# Fitting a nanobody to an Imm32 immunity protein

A phenylalanine on a target loop sits among the aromatic side chains of a nanobody, with acidic residues close by. The target is an Imm32 family immunity protein from Actinomycetes, or possibly one domain of it.

Target sequence: MTGGGVVLKLLREDSTGEMELSGTRSELLILVRDLRIGQGEIDMAKISDPSPYGRSLSRIEIRKASGNLRISSSGDGESLEVEGGLESLALLADNIDGFALEADQDDHLHVDYFPEHDYLADGSESLVVCIEGDAPELS

Starting nanobody: QLQLVESGGGLVQAGGSLRLSCTASGSIGDAGWFRQGPGKEREFVAYISSDGSKTYYADSVKGRFTISRDNAKNTLYLQMNSLKSEDTAVYYCAAGYKHWTGAFYWGKGTRVTVSS

Folding the sequences together gives this model.
């Protein structure tokens, strides 16, 4: 379920393809669940002032396919698309899950392609994941 | 959490060499270096696997740069030779926990300026 009226947001710089995804831990865990299922659509907050990025996107779309993941923006420019095999989706989910558990708001998880990447396909756009809020929810 | 601190950046003339270091606060898994030049997108530079057995380089640095690691010291290195003006950038150490694959924290970066 959504956490307290704050939803994920995603900012994009079109000239580089760089994207920053941020949200609370519970909002990121919704993404983790959908990645592991291999299907989902998640509506995001539309940010009126996306600076220093160029714009904000409104949706994440997750689709099961085969092979390593392609992370990209949709043709209409409104969605982040994550598409690939279940094993690769689960690896990304594991990384975001661990990040959501351990990180604070100063931490940035970088998801960037490099040759022989365990789960990203060549051509994937760069994604940075951030936590909104205070220290990790540990007790 | 894992902290990464780069050092070794500076001003160097074209054709010169620099060695960057990155010290982690704990054991690290797969690691690499990324860079971002002024007004440019971030760019992969080099990758090294957790045990050091595999390395990959961006085409723009092959033959000039060498990545290495010292796991006993939780330290990652980038030896940069035959530097060119296009190598001017902030260089970021990238690493994750030993059990992670494919996603990284980055350090704050160290600036390298190559003058002609």
């Amino acid at each position: 379920m959504t956490g307290g009226g704050v939803v994920l947001k995603l900012l994009r710089e079109d000239s580089t393809g760089e994207m920053e995804l941020s949200g609370t831990r519970s909002e990121l865990l919704i993404l983790v669940r959908d990645l592991r299922i291999g299907q989902g659509e998640i509506d995001m907050a539309k940010i009126s002032d996306p600076s220093p990025y160029g714009r904000s996107l409104s949706r994440i779309e997750i689709r099961k396919a085969s092979g390593n993941l392609r992370i990209s923006s949709s043709g209409d420019g409104e969605s982040l698309e994550v598409e690939g095999g279940l094993e690769s989706l689960a690896l990304l989910a594991d990384n975001i899950d661990g990040f959501a558990l351990e990180a604070d708001q100063d931490d940035h998880l970088h998801v960037d392609y490099f040759p022989e990447h365990d789960y990203l396909a060549d051509g994937s756009e760069s994604l940075v994941v951030c936590i909104e809020g205070d220290a990790p929810e540990l007790s | 959490q894992l902290q990464l601190v780069e050092s070794g950046g500076g001003l160097v003339q074209a054709g010169g060499s620099l060695r960057l270091s990155c010290t982690a606060s704990g054991s690290i898994g797969d690691a690499g270096w990324f860079r971002q030049g002024p007004g440019k997108e971030r760019e992969f530079v080099a990758y090294i696997s957790s045990d050091g057995s595999k390395t990959y380089y961006a085409d723009s640095v092959k033959g000039r740069f060498t990545i290495s690691r010292d796991n006993a010291k939780n330290t990652l290195y980038l030896q940069m030779n035959s530097l060119k003006s296009e190598d001017t950038a902030v260089y970021y150490c990238a690493a994750g926990y030993k059990h992670w694959t494919g996603a990284f924290y980055w350090g704050k970066g160290t600036r390298v300026t190559v003058s002609s």

Every structure and binding effect here comes from computation, not measurement. Each mutant is ranked against the current lead, the best design so far. Numbering runs sequentially along each chain rather than following an antibody scheme.

## 1. F104H

Q: What does F104H do in CDR3, the nanobody's third binding loop?

A: It ranks far worse. F104 rests against target F114 and shares a backbone hydrogen bond with target H110. The smaller, more polar histidine may suit that spot poorly, but the mutant has no reliable pose to inspect.

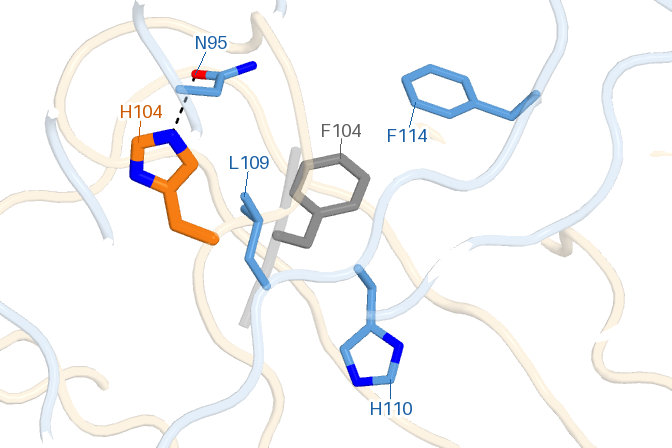
F104H near target H110 and F114, with the old side chain gray, the new one orange and target residues blue. Only one of the repeated predictions is pictured each time, with dashes for its possible hydrogen bonds; the text goes by what most predictions agree on, which may be fewer bonds.

## 2. T101S

Q: How does T101S, removing a methyl group in CDR3, fare?

A: Predicted binding is essentially unchanged, so threonine stays. Serine keeps the backbone hydrogen bond to target N95 and adds a hydrogen bond to target D118, while binder Y105 loses touch with target H108.

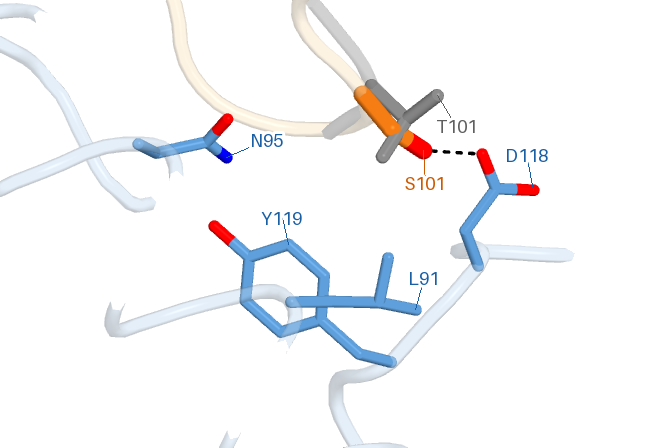
T101S beside target N95 and D118.

## 3. D30R

Q: What happens when D30R reverses a charge in CDR1?

A: The mutant ranks worse. Aspartate sits near the like charge of target D118, and arginine turns this into a salt bridge. That looks favorable, so the contacts do not explain the loss.

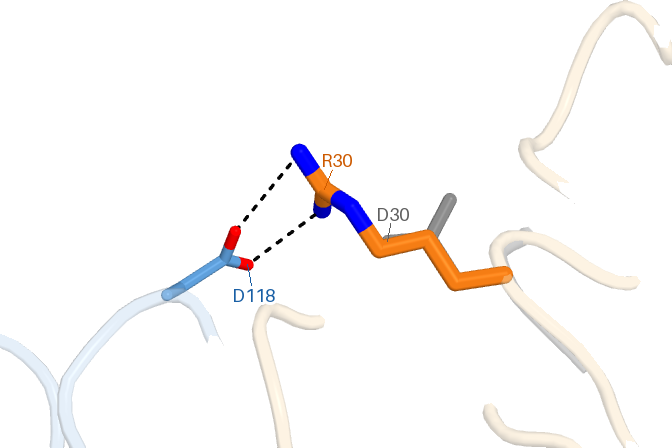
D30R beside target D118.

## 4. D30H

Q: What about histidine at the same position, D30H?

A: Predicted binding is much weaker. The negative charge near target D118 is gone, but the complex cannot be placed with confidence. Relieving that apparent repulsion does not seem to be enough.

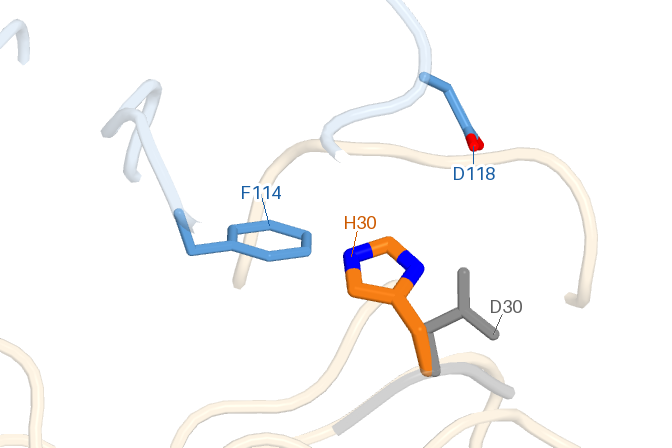
D30H near target F114 and D118.

## 5. G102A

Q: What comes of adding a methyl group to CDR3 with G102A?

A: Predicted binding is improved, and this becomes the current lead. Glycine offers only a backbone hydrogen bond to target H117. Alanine nestles against target F114, H117 and D118 and bonds through its backbone to target Y119, while binder W100 gains contact with target F99. The methyl probably fills a small gap.

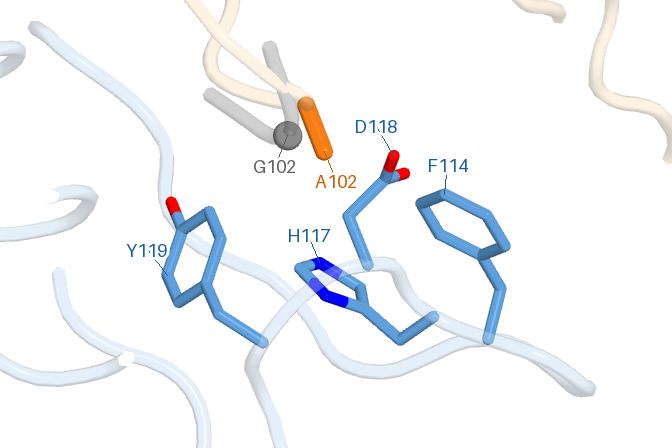
G102A among target F114, H117, D118 and Y119.

## 6. Y56F

Q: How does Y56F, at the end of CDR2, compare?

A: It ranks about the same and is not kept. Both rings lie against target E116, suggesting that the tyrosine hydroxyl contributes little.

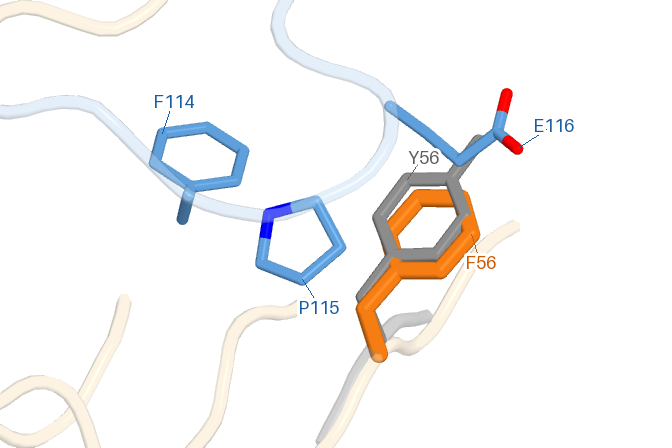
Y56F near target P115 and E116.

## 7. Y105N

Q: What follows when Y105N trades a CDR3 ring for an amide?

A: Predicted binding holds level, and tyrosine stays. Its packing against target F99, D107 and H108 gives way to hydrogen bonds with D107 and the H108 backbone. Binder A102 also gains a backbone bond to target H117. The new bonds plausibly offset the lost packing.

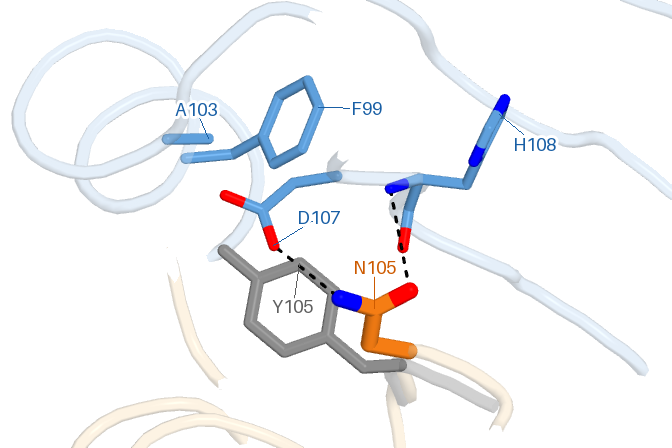
Y105N near target F99, D107 and H108.

## 8. A103H

Q: What is the effect of A103H in CDR3?

A: The mutant ranks far worse. Alanine fits against target N95 and L109, where a helix and a strand meet. Histidine yields no trustworthy pose, perhaps because its ring is too large for that space.

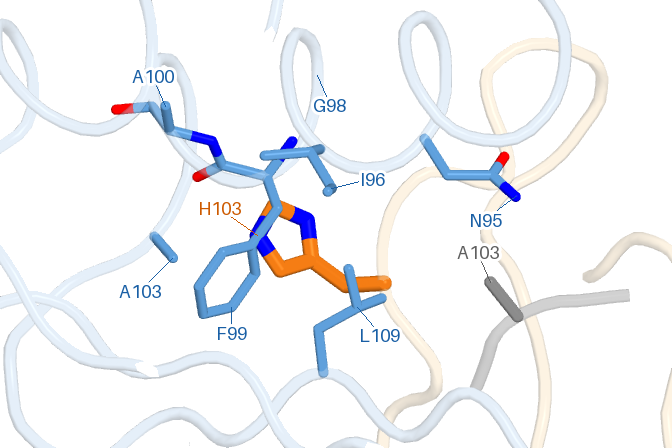
A103H laid onto the earlier design's pose, near target N95, F99 and L109.

## 9. T101S with A102

Q: How does T101S fare now that its neighbor is alanine?

A: This time predicted binding is reduced. The backbone bond to target N95 survives, but packing shifts from target L91 and D118 to Y119, and binder A102 loses its backbone bond to Y119. Threonine's methyl may matter more in the altered loop, so a neutral result need not transfer between backgrounds.

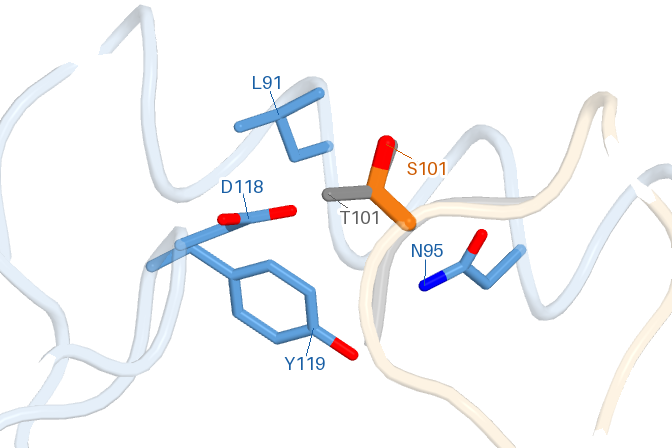
T101S among target L91, N95, D118 and Y119.

## 10. Y56N

Q: Where does Y56N, a smaller polar replacement in CDR2, rank?

A: It ranks better and becomes the current lead. Tyrosine leans on target E116, whereas asparagine touches target P115 and hydrogen-bonds to its backbone. Binder K54 also gains a bond to the E116 backbone. The short amide probably engages this loop's main chain in a way neither ring can.

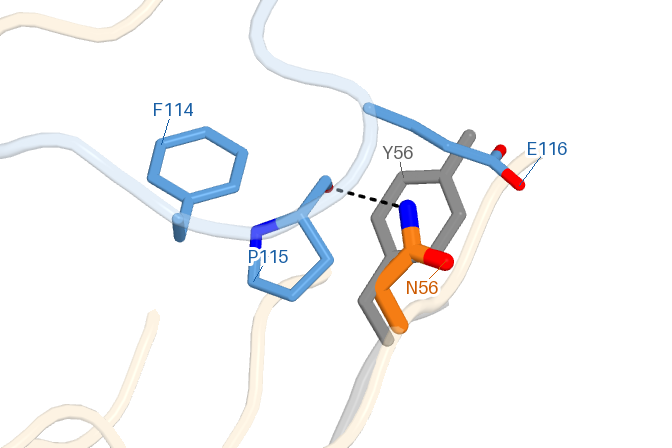
Y56N beside target P115 and E116.

## 11. T101N

Q: What does an amide do in CDR3, with T101N?

A: Predicted binding is weaker. Asparagine keeps the contacts with target L91 and N95 and adds a backbone bond to target Y119, but leaves target D118. Binder A102 loses both D118 and Y119, hinting that the replacement unsettles its neighbor.

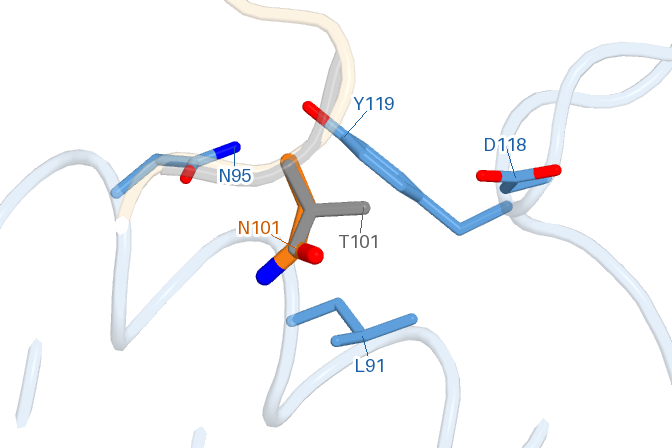
T101N among target L91, N95, D118 and Y119.

## 12. K54V

Q: How does the design respond to K54V in CDR2?

A: Predicted binding is sharply reduced. Lysine hydrogen-bonds to the backbone of target E116, while valine makes no lasting contact. Losing reach, a donor group and a positive charge near an acidic loop could all contribute.

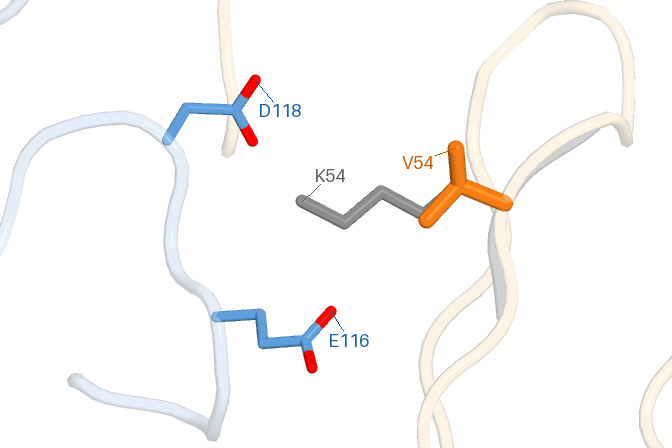
K54V near target E116 and D118.

## 13. F104Y

Q: What if F104Y adds a hydroxyl to this CDR3 ring?

A: It ranks far worse. Phenylalanine's contacts with target H110 and F114 give way to an uncertain pose. Together with the histidine mutant, this suggests that the site disfavors polar atoms on the ring.

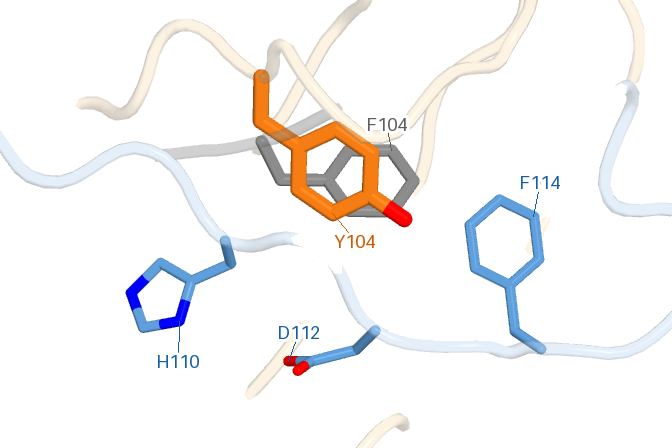
F104Y near target H110, D112 and F114.

## 14. Y97R

Q: What does Y97R do near the start of CDR3?

A: Predicted binding is stronger, making this the current lead. Arginine keeps tyrosine's packing against target E102 and adds a salt bridge to it. Binder Y105 replaces binder H99 as a hydrogen-bond partner of E102, and binder W100 reaches target G98. Better polar pairing with the helix may outweigh binder A102's lost contacts with target D118 and Y119.

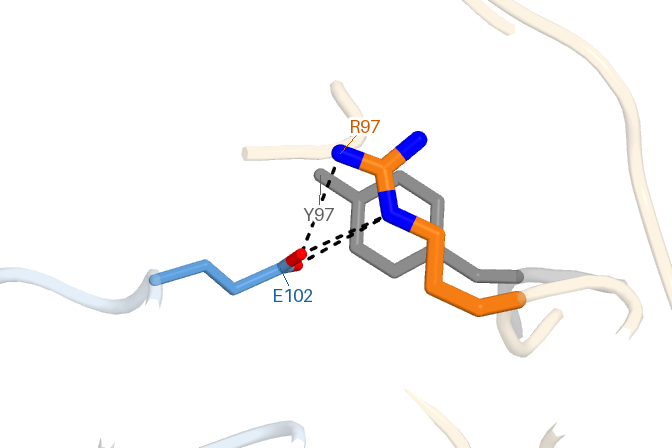
Y97R beside target E102.

## 15. Y105K

Q: How does a positive charge later in CDR3, Y105K, fare?

A: The mutant ranks worse. Lysine forms a salt bridge with target D107 but gives up tyrosine's contacts with target F99 and E102. Binder W100 loses target G98, although binder A102 gains contacts with target H117 and D118. The charge pair apparently compensates less well than asparagine's hydrogen bonds do in the earlier background.

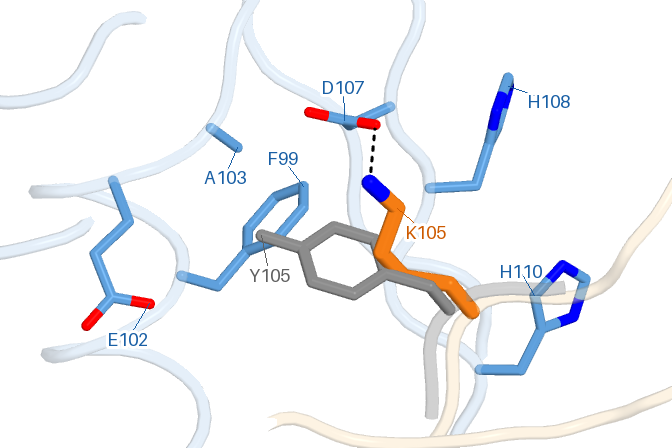
Y105K near target F99, E102 and D107.

## 16. R97N

Q: What happens when R97N puts a neutral amide in CDR3?

A: Predicted binding is about the same, so arginine stays. A hydrogen bond to target E102 replaces the salt bridge, binder W100 touches E102, and binder A102 regains its bond to target Y119. A polar partner for E102 seems sufficient, charged or not.

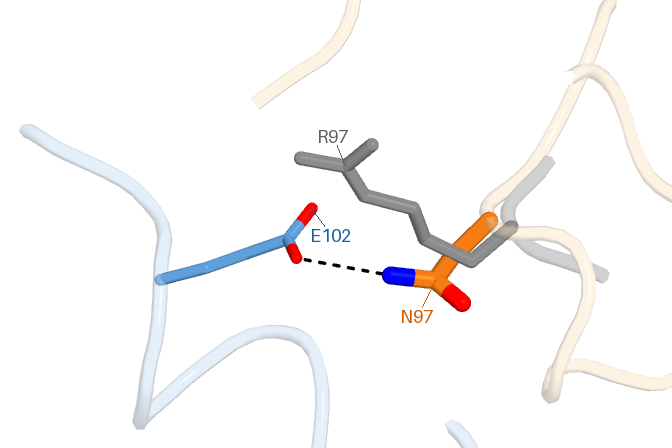
R97N beside target E102.

## 17. T101W

Q: What does tryptophan do in CDR3, with T101W?

A: Predicted binding is far weaker. Threonine bonds through its backbone to target N95 and sits against target D118 and Y119. The mutant finds no dependable pose, probably because the indole is too bulky.

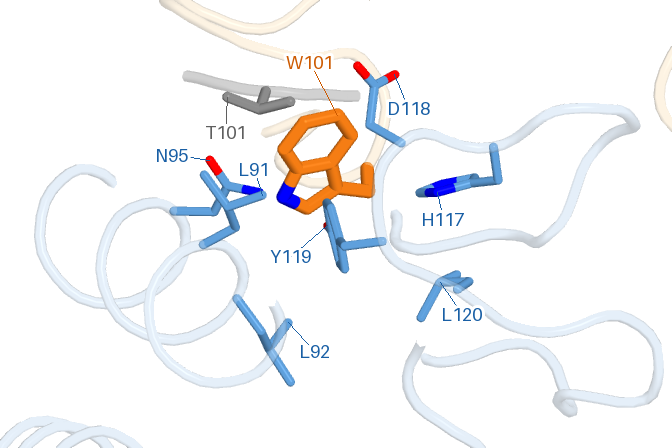
T101W laid onto the earlier design's pose, near target L91, N95, D118 and Y119.

## What this target wants

The best design carries G102A, Y56N and Y97R. It ranks far better than the start, and its interface is predicted with confidence.

Final nanobody: QLQLVESGGGLVQAGGSLRLSCTASGSIGDAGWFRQGPGKEREFVAYISSDGSKTNYADSVKGRFTISRDNAKNTLYLQMNSLKSEDTAVYYCAAGRKHWTAAFYWGKGTRVTVSS

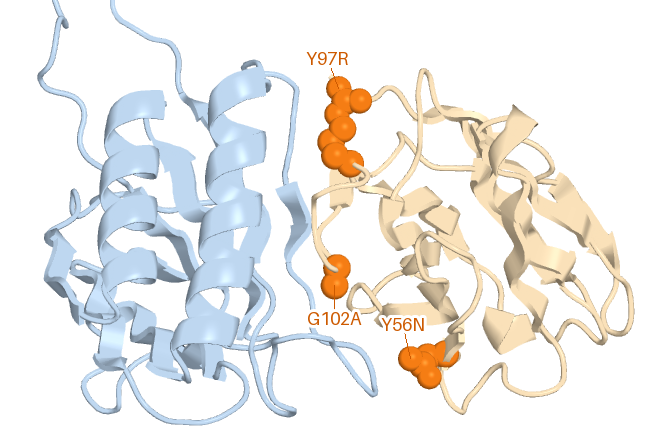
The final complex, with the target pale blue, the binder pale orange and side chains that differ from the start as orange spheres.

CDR3 carries much of the modelled interface. The predictions favor phenylalanine at binder position 104, joining binder F44 and Y47 around target F114. They also favor compact residues just before it: threonine at 101 and alanines at 102 and 103. Binder W100 covers target G98, F99 and L109, though no mutant tests it.

Around that core, the predictions favor polar partners: lysine at 54 and asparagine at 56 for the backbone of target E116 and P115, and arginine or asparagine at 97 for target E102. Binder position 105 takes tyrosine or, in the background tested, asparagine.

They disfavor large rings at binder positions 101 and 103, polar rings at 104 and valine at 54. A new salt bridge is no guarantee either, since D30R and Y105K each make one and still weaken predicted binding.